The target is AlpA, a CP4-57 regulatory protein from Pseudomonadota. Its site is a mostly helical surface rich in arginine and tryptophan, bordered by loops and the N-terminal tail. The binder is an antibody Fv, numbered sequentially along each chain.

Target sequence: MTTQTAPKREVPPIHPSATHASDLQLAARYGVGRATIWRWAQNGRIPQPVKLSPGCTRWRLADLEEWEAAQ

Starting antibody: VH: EVQLVESGGGLVQPGGSLRLSCAASGFTISSYAMTWVRQAPGKGLEWVSYIFAIDGFTYYADSVKGRFTISRDNSKNTLYLQMNSLRAEDTAVYYCARELSYGGYEYLDVWGQGTLVTVSS VL: DIQMTQSPSSLSASVGDRVTITCQASQDIRDFLNWYQQKPGKAPKLLIYDARYLYTGVPSRFSGSGSGTDFTFTISSLQPEDIATYYCQQALRDPLTFGQGTKVEIK

Structure prediction before any mutation:
């Protein structure tokens, strides 16, 4: 029996008015897993996230857009 | 069938070098993050290194940084671990593994059978 | 580095018993925790990913729960083929780290 890939999680689209994105939304945006987003941030490869409240850490879309433009 | 096969293990003296190979079949290694994990005899699993698919970025455990180099040859669909300045504590079975990043999930879904490296005088 | 501590280090149980293994992270790893099974002489095999999701083809007697720093792995009814060492592994931060393992044996 061959190992199968896990099914994709449903990813809510980034609302046009949104100022922040979740790890799952960024994972979908960049075509990687959620853990990769966190490890990229740890390693300085993408902008640092901000903690909006306990249990709620998000990335500023403005930071990401600035970073993407510089790539 | 998706498969990873390690080779290149053996007996080596302290200070010596070895290069491990991990031949992949059934998938393209440049499309996945690839990882080395080792296990000393009778001990637990220890992550060694990985190489990212997208840009080939590499990262190493502190215990091997500066001595080991992970790389891949996409034309041969093969992952490598160059091990220099080997020490007795590097004695382990070395596994290569594929990290699956799909739908927001990340885990080591395919592992090779392992290759034994023994560092002893 | 994030240290992962499993408890117990080993256990013996009878066929049909419920087996529970815990894994504690030294800092918050959210839900980025995987569980692997390793039978003697074999490579590890993924059972549970992201703390609670059953990997494809894994029997439903295996389950996982938890978030943050405290995680639990359960075998609802131990079978003879479940003799193995079980490892948790965090994926939130480099370096990726494993628990020390829990050896499960049949009485």
């Amino acid at each position: 029996m061959t190992t199968q890939t896990a099914p994709k999680r449903e990813v809510p689209p980034i609302h046009p008015s949104a100022t922040h994105a979740s790890d799952l939304q960024l994972a979908a945006r960049y075509g990687v897993g959620r853990a990769t987003i966190w490890r990229w941030a740890q390693n300085g490869r993408i902008p640092q996230p901000v903690k909006l409240s306990p249990g709620c850490t998000r990335w500023r879309l403005a930071d990401l857009e600035e970073w993407e433009a510089a790539q | 069938e998706v498969q990873l096969v390690e080779s290149g293990g053996g007996l080596v003296q302290p200070g010596g070098s070895l290069r491990l190979s991990c031949a992949a079949s059934g998938f393209t290694i440049s499309s996945y993050a690839m990882t080395w994990v080792r296990q000393a005899p009778g001990k637990g699993l220890e992550w060694v290194s990985y190489i990212f698919a997208i840009d080939g970025f590499t990262y190493y455990a502190d215990s091997v940084k500066g001595r080991f180099t992970i790389s891949r040859d996409n034309s041969k669909n093969t992952l490598y671990l160059q091990m220099n300045s080997l020490r007795a504590e590097d004695t382990a079975v070395y596994y290569c593994a594929r990290e699956l990043s799909y739908g927001g999930y990340e885990y080591l879904d395919v592992w090779g059978q392992g290759t034994l490296v023994t560092v002893s005088s | 580095d994030i240290q992962m501590t499993q408890s117990p280090s080993s256990l013996s149980a009878s066929v049909g018993d419920r087996v529970t293994i815990t894994c504690q992270a030294s800092q918050d790893i959210r839900d980025f925790l995987n569980w692997y099974q390793q039978k003697p002489g074999k490579a590890p095999k993924l059972l549970i990913y992201d703390a609670r999701y059953l990997y494809t083809g894994v029997p439903s007697r295996f389950s996982g729960s938890g978030s943050g720093t405290d995680f639990t792995f359960t075998i609802s009814s131990l079978q003879p083929e479940d003799i193995a060492t079980y490892y948790c592994q965090q994926a939130l931060r480099d370096p990726l780290t494993f628990g020390q393992g829990t050896k499960v044996e049949i009485k």

Every structure and outcome here is a computer prediction, and none has been measured. Antibody positions are marked heavy or light, and all other residues belong to the target. Each variant is compared with the parent, the best design up to that point.

Variant 1 changes heavy G to P at position 104 and heavy D to L at position 109, both in CDR-H3. The glycine shares a backbone hydrogen bond with target R34, while the aspartate has no lasting contact. What follows for binding?

Prediction: Little difference is expected, and the parent stays. Proline keeps the bond, presumably through its carbonyl, and leucine makes no contact either. Hydrogen bonds from heavy Y105 to R9 and heavy E106 to A35 disappear at no evident net cost.

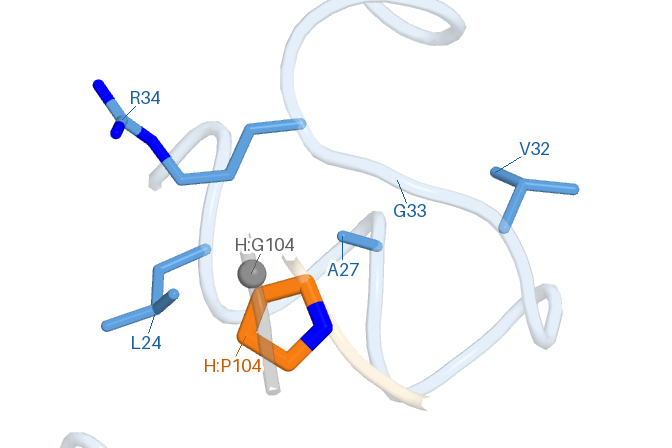
Heavy G to P at position 104, with the old side chain gray, the new one orange, and target V32, G33 and R34 blue. In every panel, a dashed line is a polar contact in that particular model; the text counts only contacts that most of the models share.

Variant 2 changes light D to F at position 94, in CDR-L3. The aspartate forms a salt bridge with target R39 and hydrogen bonds with Q42 and N43. How does a ring compare?

Prediction: The change is expected to help, and this becomes the parent. Phenylalanine rests against R39 and keeps the backbone bond to Q42, though the salt bridge and N43 bond go. An aromatic face may suit the flat end of the arginine, with less cost for shedding water than a charge.

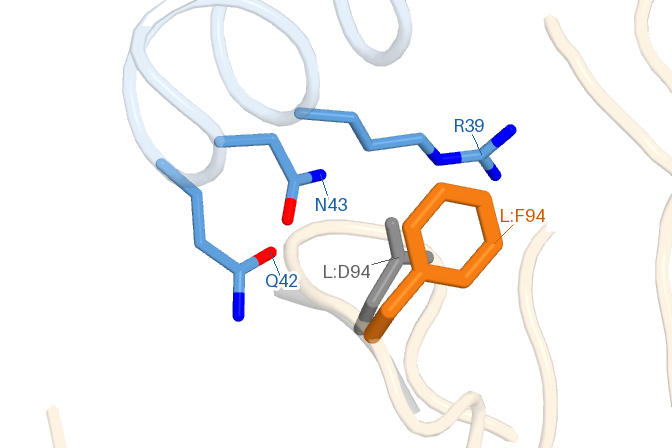
Light D to F at position 94, beside target R39, Q42 and N43.

Variant 3 changes heavy F to L at position 52, heavy F to M at position 57, and light D to H at position 50. The phenylalanines cover target T36 and W40, and R45, respectively, while the aspartate pairs with R9 and R34. What happens?

Prediction: The combination is expected to hurt and is dropped. No reliable binding arrangement emerges, so the new contacts are unknown. Losing the rings, the negative charge or both could be responsible.

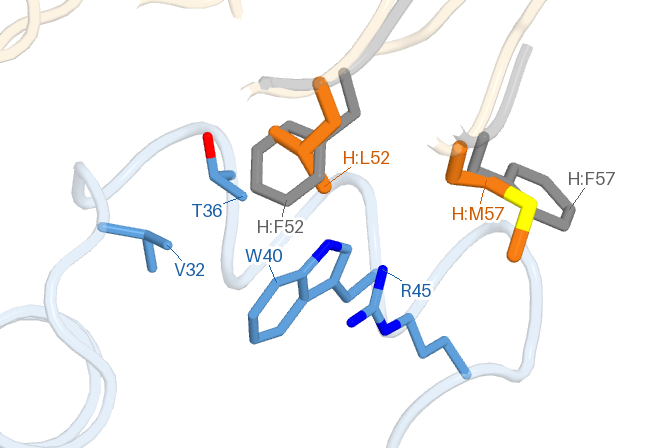
Heavy F to L at position 52 and F to M at position 57, near target T36, W40 and R45.

Variant 4 changes light A to I at position 91 and light L to I at position 92. The alanine's backbone bonds to target R39, and the leucine lies against W38. How do two isoleucines fare?

Prediction: They are expected to help, and both carry forward. Light I91 keeps the backbone bond and reaches A35, light I92 stays on W38, and light L96 regains contact with R39. Better filling of the space beside A35 is plausible, although neither change is tested alone.

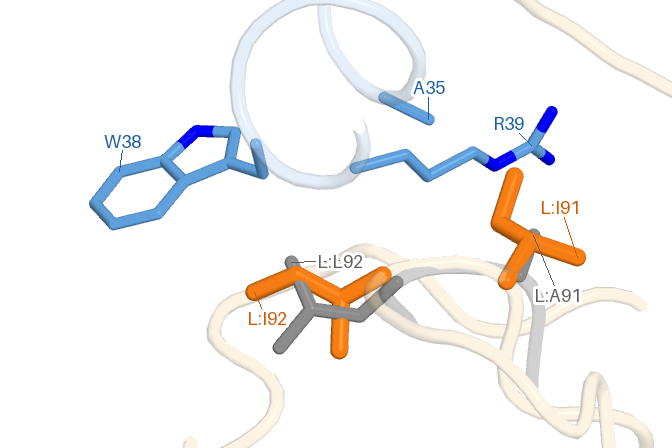
Light A to I at position 91 and L to I at position 92, with target A35, W38 and R39.

Variant 5 changes heavy Y to M at position 105, light L to N at position 54, and light I to W at position 91. The tyrosine touches target A6 and R9, the leucine touches and bonds to Q4, and the isoleucine meets A35 and R39. What is the effect?

Prediction: This set is expected to hurt badly, so the parent stands. The antibody finds no dependable placement. Tryptophan may be too large beside A35, but weakened contacts with the tail could also contribute.

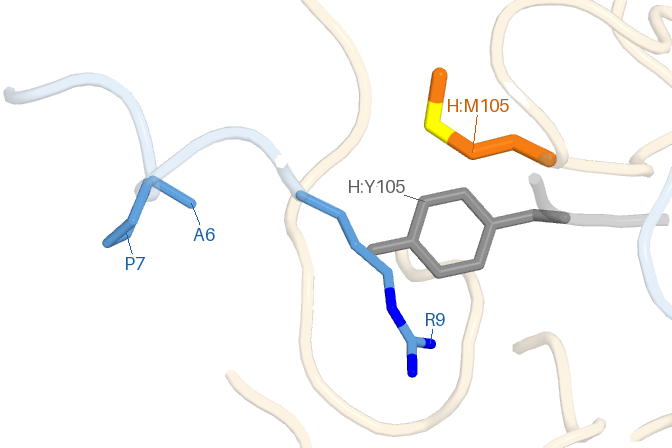
Heavy Y to M at position 105, near target A6, P7 and R9.

Variant 6 changes heavy F to N at position 52, light I to L at position 92, and light F to D at position 94. These currently touch target T36 and W40, W38, and R39 and Q42, respectively. Where does this leave binding?

Prediction: It is expected to stay about level, and nothing is kept. Asparagine only grazes W40, leucine holds W38, and aspartate restores its R39 salt bridge and N43 bond. Heavy E106 also pairs with R39. These gains may offset lost packing, so the advantage of a ring at light 94 may depend on its surroundings.

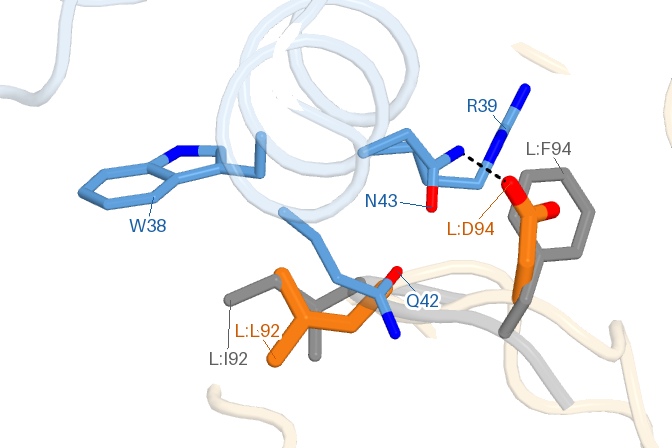
Light F to D at position 94 and I to L at position 92, with target W38, R39, Q42 and N43.

Variant 7 changes light Y to Q at position 53, in CDR-L2. The tyrosine lies against A6 and P7 in the target's tail. Does the change matter?

Prediction: It is expected neither to help nor to hurt, and the parent remains. Glutamine leaves the tail, the antibody repositions, and heavy G103 gains a backbone bond with R9 as light D31 loses its R34 salt bridge. The tail seems able to accept alternative contacts.

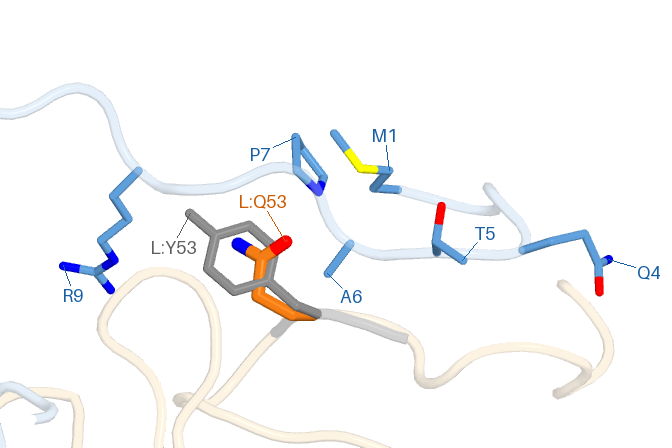
Light Y to Q at position 53, beside target A6, P7 and R9.

Variant 8 changes heavy D to Y at position 55 and heavy E to M at position 106. The aspartate pairs with target R45, and the glutamate hydrogen-bonds to the backbone from G33 through T36 and to the T36 side chain. How do uncharged residues perform?

Prediction: The pair is expected to hurt and is set aside. Tyrosine touches R45, and methionine touches G33, A35 and T36, but the polar bonds are gone. Glutamate probably caps the exposed amides at the start of the helix, which methionine cannot do well. The lost salt bridge may share the blame.

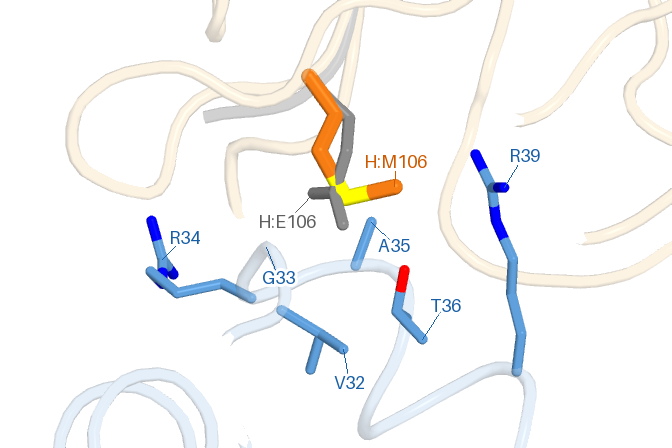
Heavy E to M at position 106, with target G33, R34, A35 and T36.

Variant 9 changes heavy A to K at position 53 and light F to M at position 32. The alanine has no regular partner, while the phenylalanine sits against target R34, A35 and W38. What results?

Prediction: Together they are expected to help, giving a new parent. Lysine bonds to the G31 backbone, and methionine retains the ring's partners. Either the added bond or a more adaptable hydrophobic fit could explain the gain.

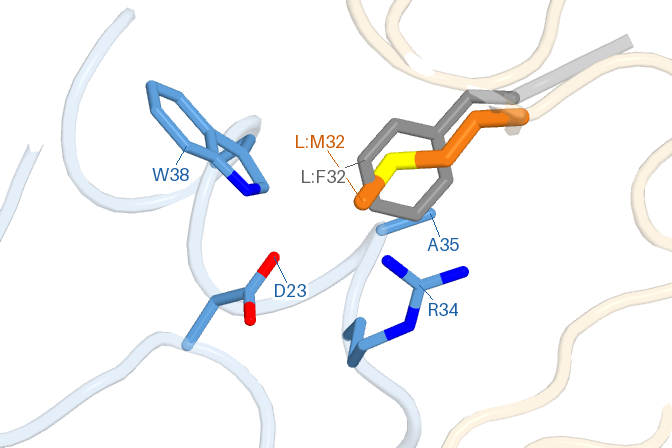
Light F to M at position 32, with target R34, A35 and W38.

Variant 10 changes heavy Y to E at position 105 and light I to Y at position 92. The tyrosine touches target A6 and R9 and bonds to the P7 backbone, and the isoleucine touches W38. Which way does binding move?

Prediction: No real movement is expected, so the parent is retained. Glutamate only brushes P7 and G33, while the new tyrosine holds W38 and adds a backbone bond to Q42. Light Y53 takes up R9, perhaps compensating at the tail.

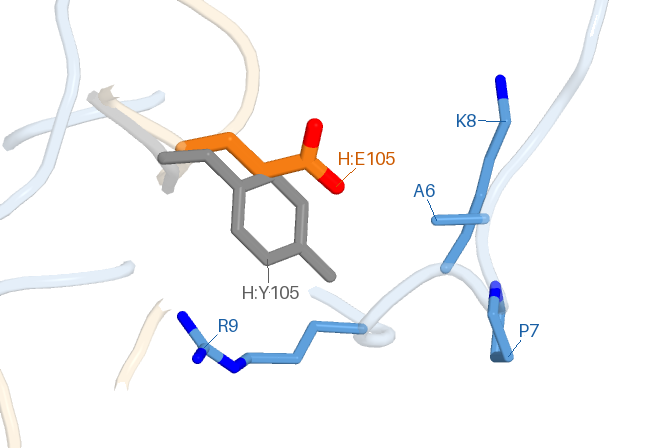
Heavy Y to E at position 105, near target A6, P7 and R9.

Variant 11 changes heavy S to V at position 101, heavy Y to L at position 102, and light D to S at position 31. The serine bonds to the target's G33 backbone, the tyrosine skims A6 and K8, and the aspartate pairs with R9 and R34. What is the net effect?

Prediction: These changes are expected to help, and all pass into the parent. Valine lightly touches V32 and G33, leucine has no stable contact, and the new serine bonds to R34. Heavy Y105 moves from R9 to R34, which may be useful, but the contacts do not clearly explain the gain.

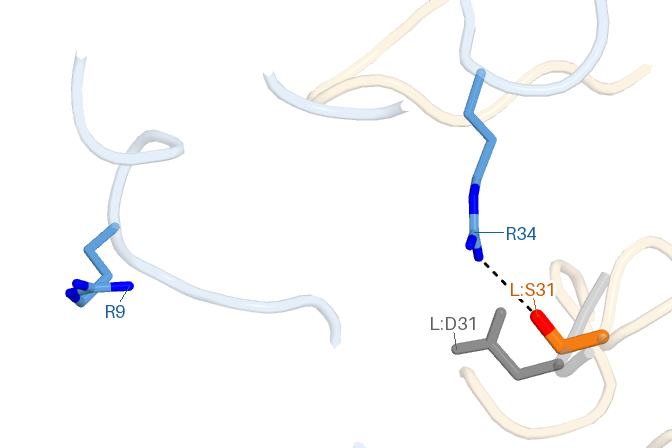
Light D to S at position 31, with target R9 and R34.

Variant 12 changes heavy E to A at position 99 and heavy Y to W at position 105. The glutamate forms a salt bridge with target R39, and the tyrosine rests on P7 and R34. How does this pair do?

Prediction: It is expected to hurt severely and is discarded. Alanine loses R39, and tryptophan touches A6 instead of P7 and R34. Heavy E106 pairs with R39 but gives up its bonds to G33 and R34. Removing one acid may draw the other away from the helix, though the larger ring could also disturb the loop.

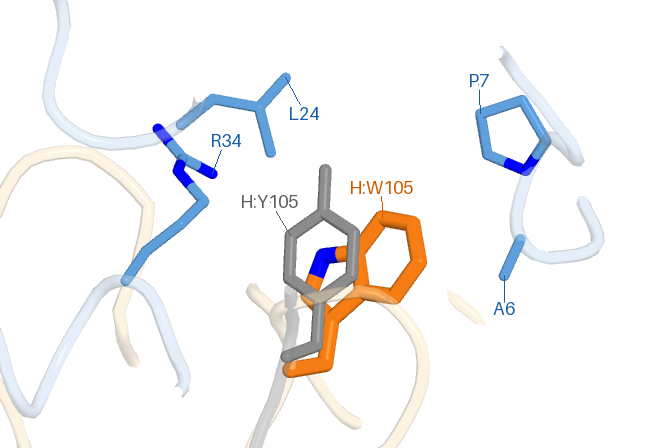
Heavy Y to W at position 105, near target A6, P7 and R34.

Variant 13 changes light I to Y at position 91 alone. The isoleucine touches target A35 and bonds through its backbone to R39. What does tyrosine do here?

Prediction: It is expected to hurt greatly, and isoleucine stays. Tyrosine keeps both contacts, but heavy E106 loses its G33 bond and light L96 leaves R39. The ring probably crowds a tight space, consistent with the tryptophan in variant 5.

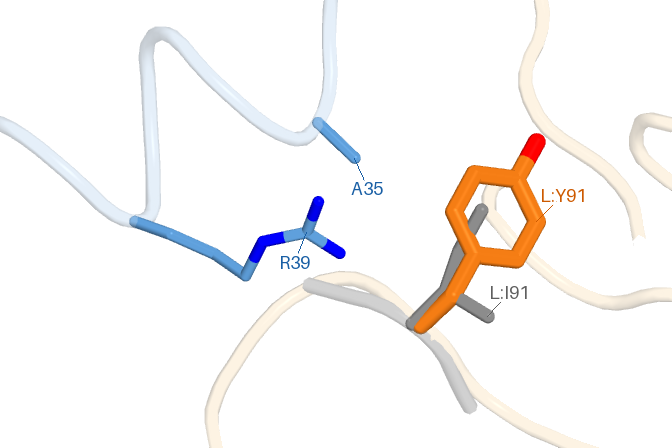
Light I to Y at position 91, with target A35 and R39.

Variant 14 changes light R to H at position 30, together with light I to Y at position 91. The arginine lies along target W38, and the isoleucine meets A35 and R39. How does the combination compare with the parent?

Prediction: Again it is expected to hurt greatly, and neither change is kept. Histidine still touches W38, and the same neighboring contacts vanish as in variant 13. Tyrosine alone is enough to account for this, leaving histidine's effect unclear.

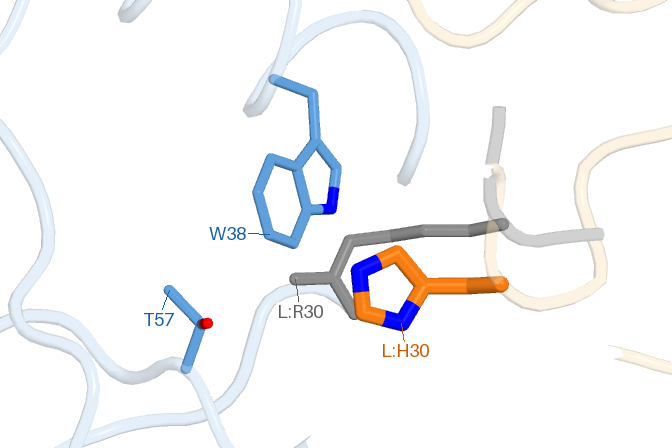
Light R to H at position 30, near target W38 and T57.

Variant 15 changes light Y to H at position 55 and light I to L at position 91. The tyrosine has no persistent contact, and the isoleucine meets target A35 and R39. Is there a difference?

Prediction: Hardly any is expected, and the parent stands. Histidine makes no contact, while leucine keeps the R39 bond without touching A35. Heavy E106 loses its G33 bond here too, so that loss alone is unlikely to explain the tyrosine's harm. Size and hydrophobicity at light 91 seem more important than any one contact.

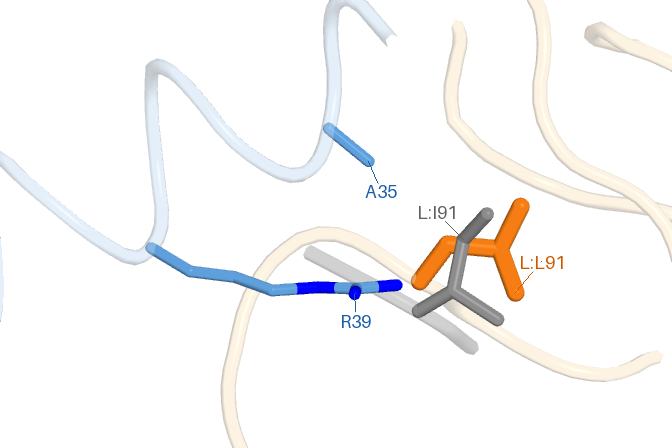
Light I to L at position 91, with target A35 and R39.

Variant 16 changes light I to D at position 91 and light I to V at position 92. The first meets target A35 and R39, and the second W38. What comes of these substitutions?

Prediction: They are expected to hurt and are not adopted. Aspartate keeps the backbone bond but loses A35 and forms no salt bridge with R39, while valine still touches W38. An unpaired charge in a hydrophobic spot is the likelier cause, since light 92 appears tolerant in other variants.

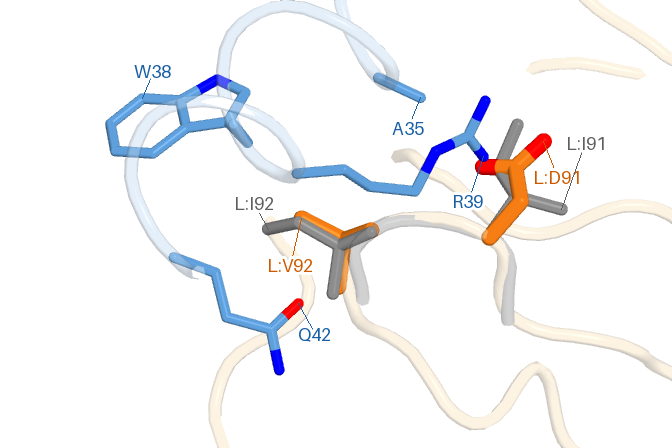
Light I to D at position 91 and I to V at position 92, with target A35, W38 and R39.

Variant 17 changes heavy Y to V at position 50 and heavy F to Y at position 52. The tyrosine hydrogen-bonds to target R39, and the phenylalanine covers T36 and W40. How does the interface respond?

Prediction: The changes are expected to hurt substantially, so the parent remains. Valine makes no contact, while the new tyrosine keeps T36 and W40 and takes over bonding to R39. The antibody settles differently, gaining contacts with W40 but breaking the salt bridges from heavy D55 to R45 and heavy E99 to R39. Those losses probably outweigh the gains.

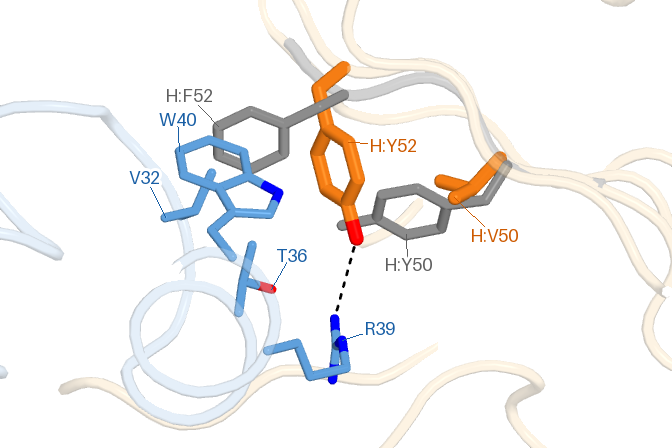
Heavy Y to V at position 50 and F to Y at position 52, with the old binder laid onto the new pose beside target T36, R39 and W40.

Variant 18 changes light D to S at position 50, light Y to E at position 53, and light F to Y at position 94. These contact target R34 by a salt bridge, A6 and P7, and R39, respectively. What is the balance?

Prediction: It is expected to be roughly even, and the parent is kept. The antibody shifts, and serine and glutamate have no lasting partners. Tyrosine spreads across R39, Q42 and N43, which may make up for lost contacts with R34 and the tail.

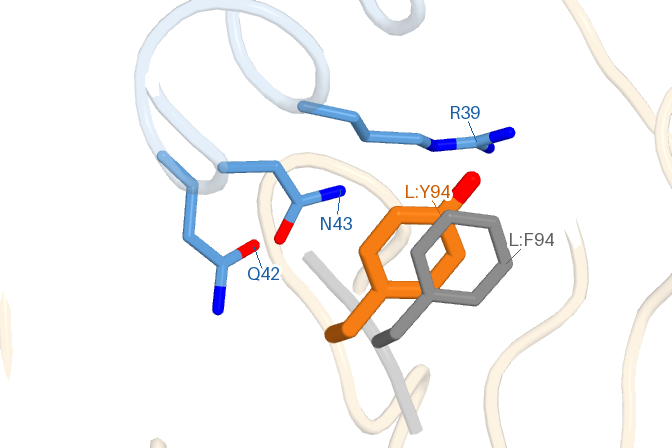
Light F to Y at position 94, with target R39, Q42 and N43.

The best design overall is variant 11, which includes the changes from variants 2, 4 and 9. It is predicted to bind far better than the starting antibody, with moderate confidence in the modelled interface.

Final antibody: VH: EVQLVESGGGLVQPGGSLRLSCAASGFTISSYAMTWVRQAPGKGLEWVSYIFKIDGFTYYADSVKGRFTISRDNSKNTLYLQMNSLRAEDTAVYYCARELVLGGYEYLDVWGQGTLVTVSS VL: DIQMTQSPSSLSASVGDRVTITCQASQDIRSMLNWYQQKPGKAPKLLIYDARYLYTGVPSRFSGSGSGTDFTFTISSLQPEDIATYYCQQIIRFPLTFGQGTKVEIK

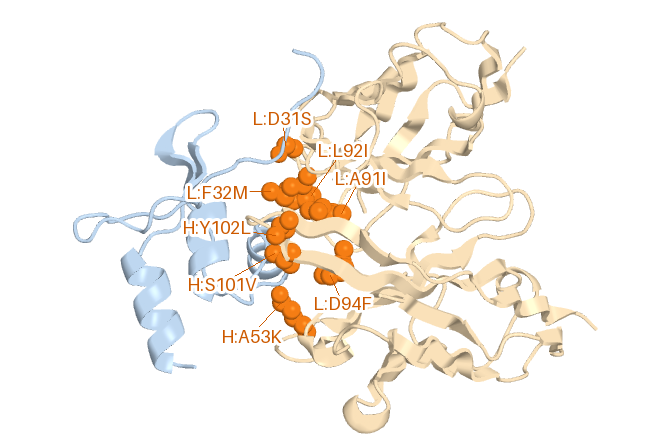
The whole final complex, with the target pale blue, the binder pale orange, and side chains that differ from the start as orange spheres.

The predictions favor a binder that combines polar anchors with well-sized hydrophobic side chains around the target's R34 to R45 stretch. They favor glutamate at heavy 106 for the start of the helix, glutamate at heavy 99 and tyrosine at heavy 50 for R39, and aspartate at heavy 55 for R45, although these are only tested in combination. Beside A35, light 91 does best with isoleucine or leucine. W38 suits hydrophobic neighbors at light 32 and 92, and R39 can favor an aromatic ring at light 94. Contacts with the tail appear more interchangeable.

The clearest thing to avoid is a bulky ring at light 91, and a charge there also looks unfavorable. So do changes that strip away or displace the heavy chain's acidic anchors, even when new contacts appear in their place.